# Fitting a minibinder to the helices of a DUF86 protein

A helical protein surface poses a problem of mixed chemistry. Its nonpolar side chains lie among charged ones, so a partner must cover the former without stranding the latter away from water. The target here was a DUF86 domain-containing protein from a Caldilineaceae bacterium, and its partner was an 88-residue minibinder.

Target sequence: MSDIVAELEDVAEFCDELAMQIKKGNALHPDDVAAERLYAIDVIDTLRRMERHVLSAYRLALEIALREQS

Starting binder: MSEEEELSEEEIEEEGEEKSINILEKMRDAVRKIIEGKDEGGAKEFLKLIEIIIKNLEGSKKIHNQVIVEYLKRIRELLKDLIELLEQ

This is the structural model for those sequences.
Amino acid sequence: MSDIVAELEDVAEFCDELAMQIKKGNALHPDDVAAERLYAIDVIDTLRRMERHVLSAYRLALEIALREQS
Amino acid sequence: MSEEEELSEEEIEEEGEEKSINILEKMRDAVRKIIEGKDEGGAKEFLKLIEIIIKNLEGSKKIHNQVIVEYLKRIRELLKDLIELLEQ
Repeated sequence: MSDIVAELEDVAEFCDELAMQIKKGNALHPDDVAAERLYAIDVIDTLRRMERHVLSAYRLALEIALREQS
Repeated sequence: MSEEEELSEEEIEEEGEEKSINILEKMRDAVRKIIEGKDEGGAKEFLKLIEIIIKNLEGSKKIHNQVIVEYLKRIRELLKDLIELLEQ
């Protein structure tokens, strides 16, 4: 249970990070191709990390549920 | 009044991004409710907020918004499964 809480705490932090990244992307010069590429990479990395934490929380919850069934 | 100005594609996408920032802050708060043991409100609220972001951005032609939508749809499905387990 505490491990699930730790994963969800990371999800909450990534929500804040994604919001800041969208603000940053909104401020980019459209002609700055290098900045646009770095922005897209950062957004993808944040989303992949968020997905991994949600998946880990799900696997932990599933493990607990399966042990209780048996 | 003829105040119905069609937004450019860029203006439509910027509006959707701004709405999504506000929703992401609410998603953070919803996750905090789950952590605090207020499970009925937080998990369902988080799922609803993800759906709103997806709808706000899925018509976007910007690559980064399409990436956001793609990953949020994957996260949405995982969260549905997680919520079902937590409600047992």

All structures and effects on binding were computed by a model rather than measured. Each design carried two edits to the binder and was compared with the baseline, the best design up to that point.

## The contacts of helices 1 and 3

In the starting design, binder helix 1 ran along the target from V5 to N26, while binder helix 3 covered a stretch from Y39 to L62.

The first design changed R to M at position 28 and L to K at position 82. R28 had packed against target A12 and D16, forming a salt bridge with the latter, and L82 had touched target A57. Were the binder to take on these edits, the predicted result would be a loss of binding. No reliable pose emerged. Methionine cannot pair with a carboxylate, and lysine brought charge to a nonpolar contact, so either could have been responsible.

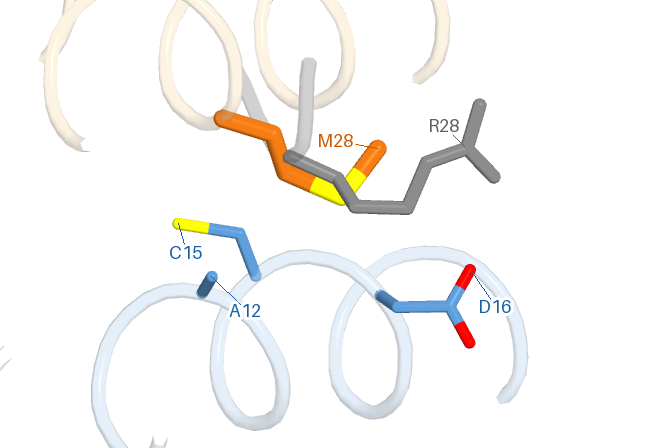
R to M at position 28, near target A12, C15 and D16, with the old side chain gray, the new one orange and target residues blue. Dashes in these pictures mark polar contacts in a single prediction; the text counts only contacts that most of the models share.

The next design combined E to K at position 17, which had touched target I22 and N26, with L to H at position 82, opposite target A57. The predicted effect on binding was detrimental, and the binder's placement was uncertain. A polar ring may have suited the alanine poorly, although the charge reversal at 17 could also have contributed.

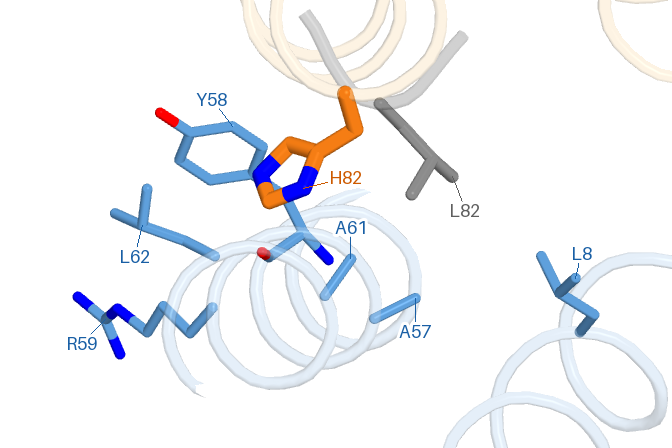
L to H at position 82, laid onto the earlier pose, with target L8, A57, Y58, R59, A61 and L62.

R to W at position 28, the partner of target D16, came with Y to V at position 71, where the ring had lain against target L47, R48 and E51. Introduced into the baseline, the pair produced a predicted loss in binding. The model could not settle on a pose. Tryptophan may have been too bulky, or valine too short to replace the ring.

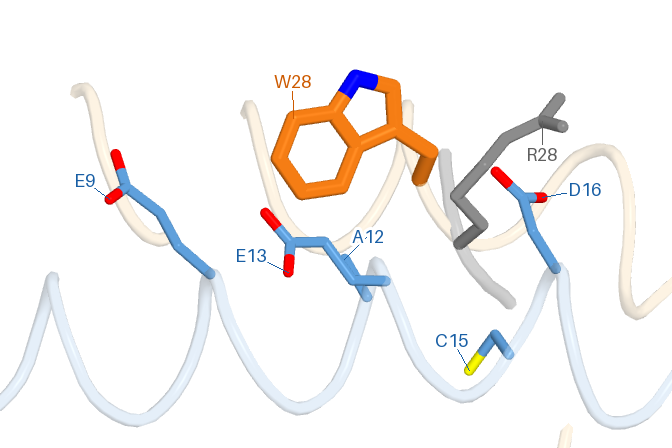
R to W at position 28, with target E9, A12, E13, C15 and D16.

Another design changed R to K at position 32, which had only grazed target A12, and L to P at position 79, which had rested on target V54. With these edits, binding would be expected to weaken. There was no dependable pose to inspect. Proline was the likelier cause, since it lacks the backbone NH needed for hydrogen bonding within a helix.

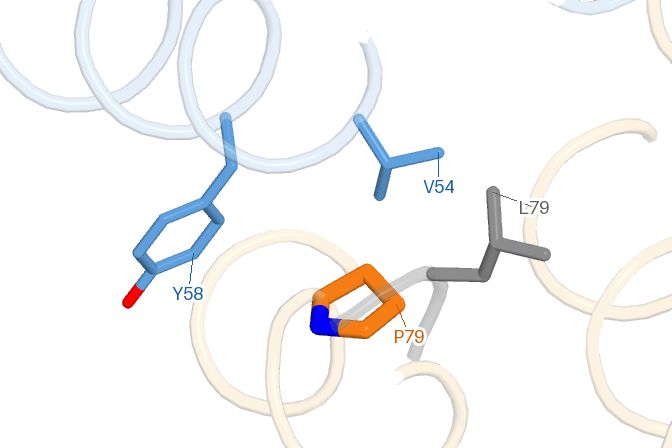
L to P at position 79, with target V54 and Y58.

I to F at position 34, in marginal contact with target L8, accompanied L to K at position 79, beside target V54. The computed effect on binding was unfavorable, again without a trustworthy pose. Lysine, like proline, may have been a poor substitute for leucine against valine, but the phenylalanine's part could not be separated.

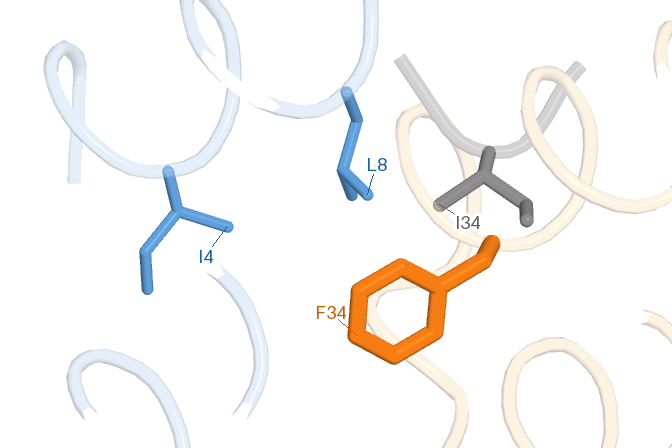
I to F at position 34, with target I4 and L8.

L to V at position 24 and R to V at position 28 shortened side chains that had covered target L18 and A19, and A12 and D16, respectively. Introduced into the baseline, they produced essentially no net change in predicted binding and were not kept. V24 retained its partners, both valines reached target C15, and binder Y71 and L82 picked up target I44 and Y58. The new packing may have offset the missing salt bridge, which therefore appeared dispensable in this setting.

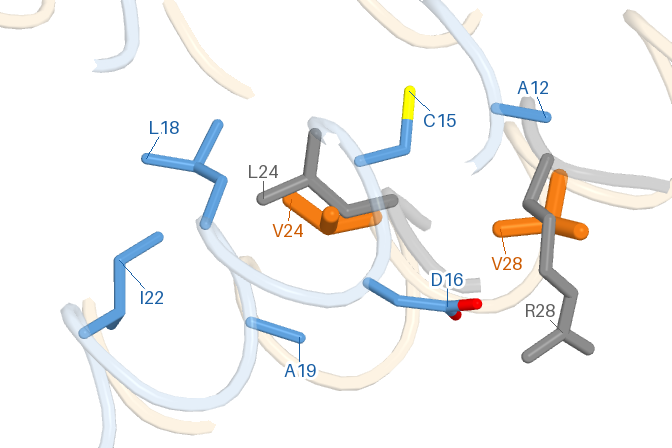
L to V at position 24 and R to V at position 28, with target A12, C15, D16, L18, A19 and I22.

## Helix 3 and the surface from L47 to L62

The next edits were Y to I at position 71, which had touched target L47, R48 and E51, and L to I at position 78, which had touched target V54 and L55. Were the binder to take on both, the predicted result would be a large improvement in binding. This design became the baseline.

I71 now packed on target L47 alone, while I78 kept its partners and added target Y58. Binder L82 also reached Y58, and binder H64 left target Y39. Compact, branched side chains may have let helix 3 seat better, although neither edit could be credited separately.

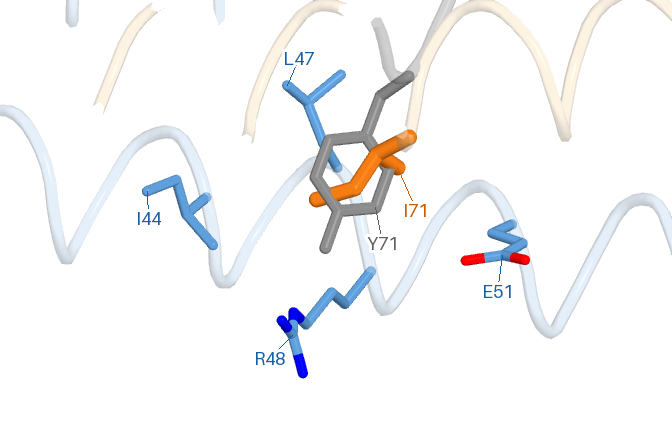
Y to I at position 71, with target I44, L47, R48 and E51.

D to V at position 81 and L to I at position 85 altered residues that both touched target Y58, with L85 also meeting A61 and L62. The predicted effect on binding was detrimental. The new side chains kept the same partners, so the contacts offered no explanation. One possibility was that residues branched at the beta carbon, which favor helices less than leucine does, unsettled the end of this helix.

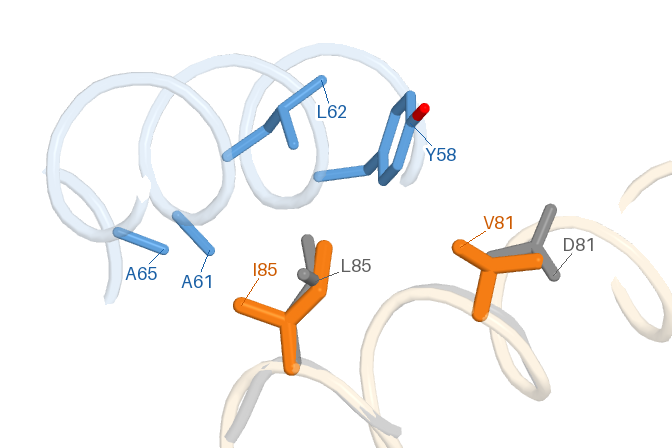
L to I at position 85 and D to V at position 81, with target Y58, A61, L62 and A65.

L to R at position 82 and L to E at position 85 replaced leucines that together had covered target A57, Y58, A61 and L62. Introduced into the baseline, they produced a large predicted loss in binding. The complex no longer had a well-defined arrangement. Burying charges against this largely nonpolar patch probably cost too much in lost hydration.

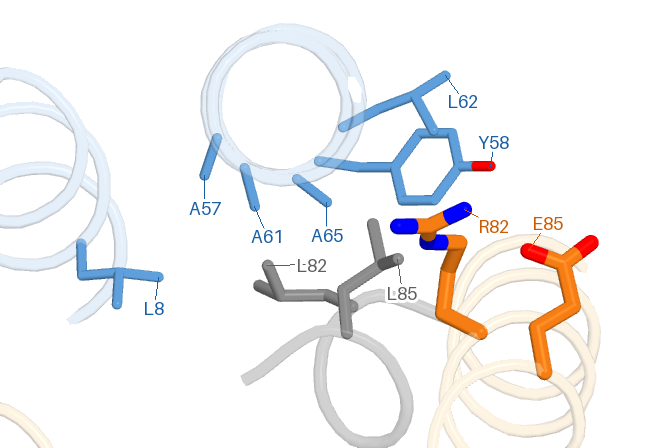
L to R at position 82 and L to E at position 85, laid onto the earlier pose, with target L8, A57, Y58, A61, L62 and A65.

One design joined I to K at position 35, which had packed against target V5, L8 and E9, with L to I at position 82, beside target A57 and Y58. With this pair, binding would be expected to fall sharply.

I82 kept its partners, whereas K35 formed a salt bridge with E9 and gave up V5 and L8. Elsewhere, binder E17 and L24 gained packing and binder E25 paired with target K23, but binder R28, H64 and R74 lost packing. The new ion pairs apparently could not repay the lost nonpolar cover, though isoleucine's shape at 82 may also have mattered.

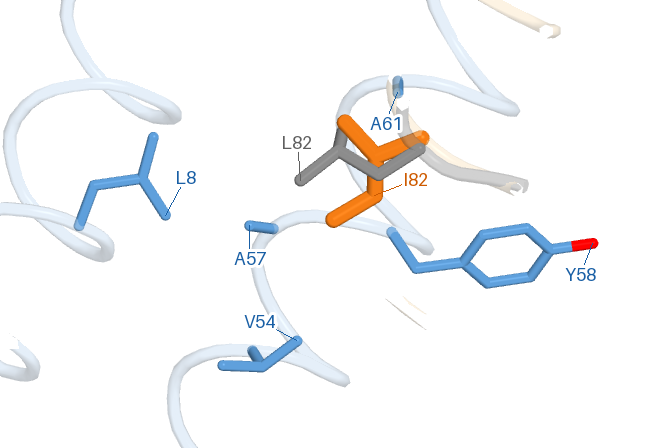
L to I at position 82, with target L8, V54, A57, Y58 and A61.

D to E at position 29, which had no lasting target contact, came with I to A at position 78, which had spanned target V54, L55 and Y58. The modelled effect on binding was strongly detrimental. E29 still had no steady partner and A78 reached only L55, although binder I71 gained target I44. The small methyl group probably left a gap where isoleucine had been.

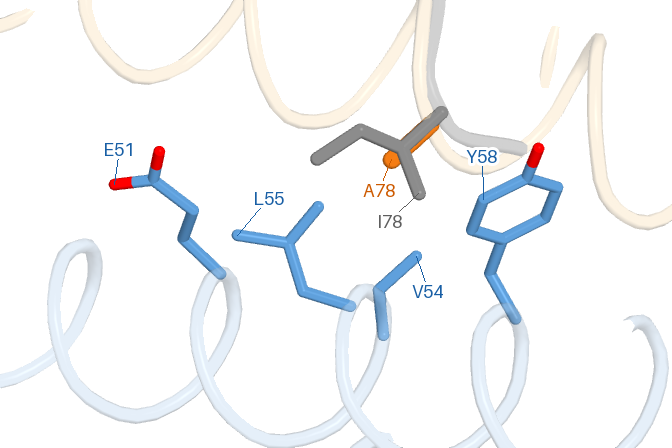
I to A at position 78, with target E51, V54, L55 and Y58.

## The polar contacts, helix 1 and the loops

R to L at position 28 and R to K at position 74 changed the arginines that had formed salt bridges with target D16 and E51, respectively. Introduced into the baseline, the edits produced a steep drop in predicted binding. No credible pose remained. Because valine had been tolerated at 28 in an earlier setting, losing that bridge was an incomplete explanation. Leucine's shape, or lysine's shorter reach and more limited hydrogen bonding, may have added to the cost.

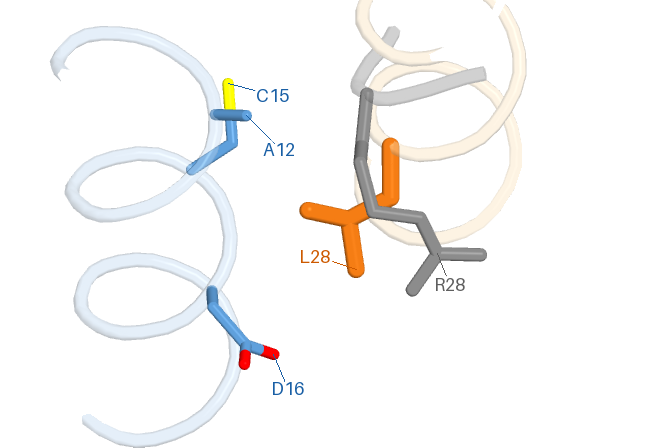
R to L at position 28, with target A12, C15 and D16.

I to V at position 21, then touching target K23, was paired with K to E at position 62, a loop site without steady target contact. Were the binder to adopt them, the predicted result would be an improvement in binding. Both were carried into the new baseline. V21 packed on target I22 as well as K23, while E62 had no regular partner. A closer fit at 21 or an indirect effect of the loop's charge could have explained the gain.

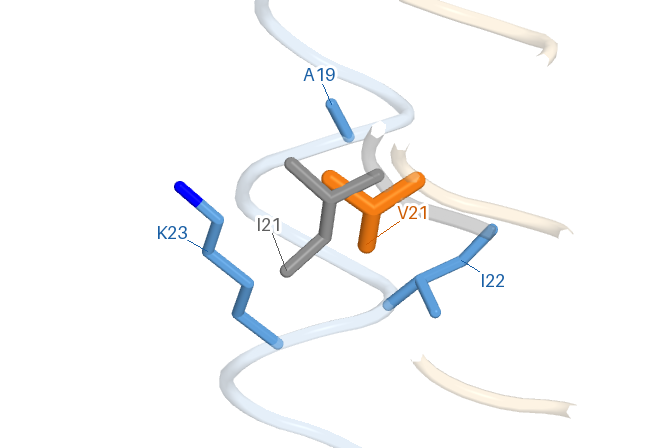
I to V at position 21, with target A19, I22 and K23.

E to G at position 6, in a loop with no lasting target contact, accompanied I to F at position 34, which by now packed on target L8. The predicted effect on binding was favorable, and this design became the baseline. G6 remained without a partner and F34 stayed on L8. Binder M27 gained target C15, while binder V31 lost target V11. The broader ring may have covered L8 better. Its presence here also cast suspicion on lysine at 79 in the earlier pairing, though the baselines differed.

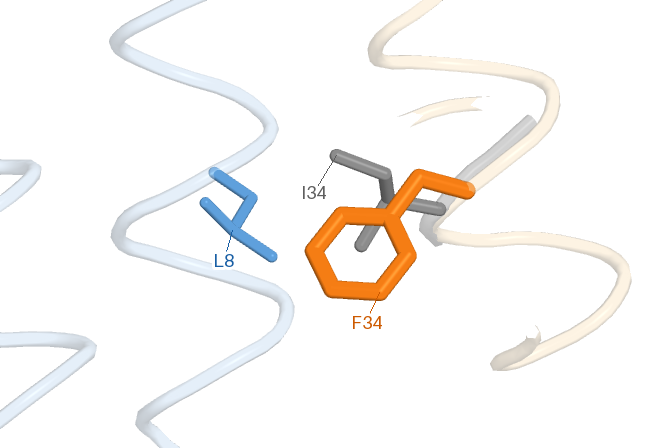
I to F at position 34, with target L8.

V to I at position 21, against target I22 and K23, restored the original residue, while I to M at position 75 changed the one against target M50 and E51. Introduced into the baseline, they left predicted binding about the same and were not retained. Both positions kept their partners, and binder I71 gained target E51. Each site seemed to accept either nonpolar residue, unless opposing effects had cancelled.

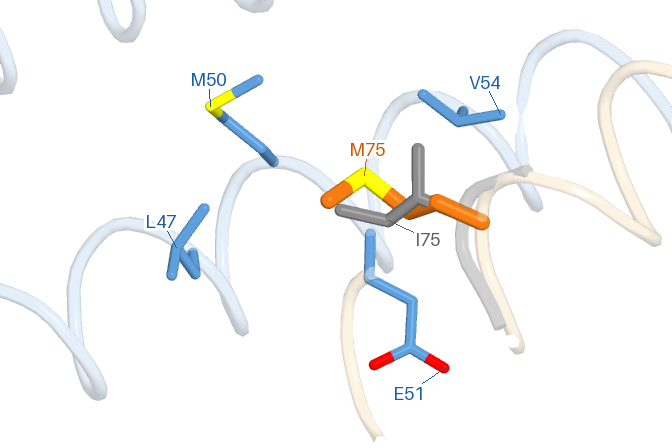
I to M at position 75, with target L47, M50, E51 and V54.

E to K at position 14 in helix 1 and S to I at position 60 in a loop involved residues without persistent target contacts. With these edits, the model predicted, binding would be much weaker. Neither new residue found a steady partner, so direct contacts did not account for the loss. A disturbance of the binder's own fold was possible.

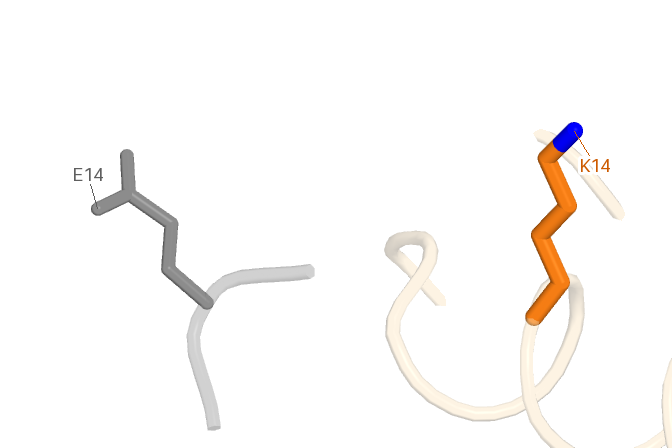
E to K at position 14, with the old binder laid onto the new pose and no target residue close enough to draw.

E to K at position 62 restored the original loop residue at a site with no regular target partner, and D to E at position 81 lengthened a side chain resting on target Y58. The computed effect on binding was detrimental. E81 still touched Y58 and K62 made no stable contact, leaving the cause unclear. The result was consistent with a preference for glutamate at 62, aspartate at 81, or both.

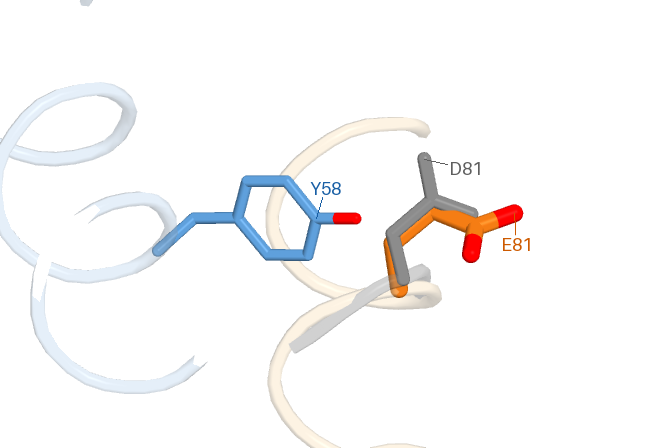
D to E at position 81, with target Y58.

## The interface as a whole

The best design carried E to G at position 6, I to V at 21, I to F at 34, K to E at 62, Y to I at 71 and L to I at 78. Its predicted binding was far better than that of the start, and its interface was modelled with confidence.

Final binder: MSEEEGLSEEEIEEEGEEKSVNILEKMRDAVRKFIEGKDEGGAKEFLKLIEIIIKNLEGSKEIHNQVIVEILKRIREILKDLIELLEQ

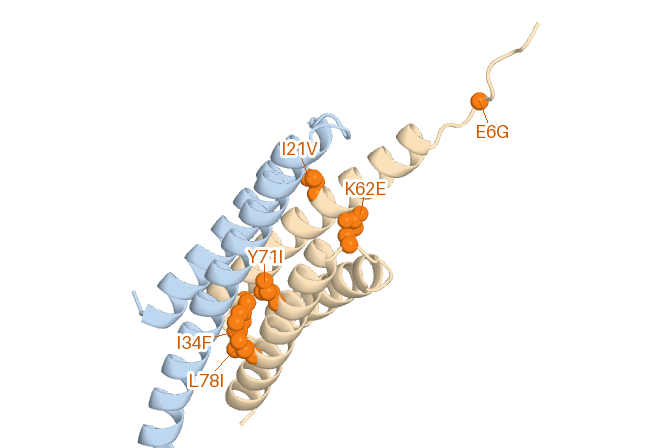
The final complex, with the target pale blue, the binder pale orange and side chains that differ from the start shown as orange spheres.

The predictions favored continuous nonpolar cover from two helices. On binder helix 3, this meant isoleucine at 71 against target L47 and R48, isoleucine or methionine at 75 against M50 and E51, and isoleucine at 78 across V54, L55 and Y58. Leucines at 79, 82 and 85 extended the cover from target V54 to L62. On binder helix 1, they favored a medium-sized aliphatic residue at 21 against target I22 and K23, phenylalanine at 34 against L8, and isoleucine at 35 over V5 and L8.

Among polar residues, the predictions supported keeping binder R28 and R74 opposite target D16 and E51, although the first bridge could be traded for packing in one design. They also favored retaining binder D81, and E14, S60 and E62 despite their lack of steady target contacts.

The features to avoid were charge at binder positions 35, 79, 82 and 85, histidine at 82, proline within helix 3, and a very small side chain at 78. Because edits always came in pairs, each preference remained an inference from computed outcomes.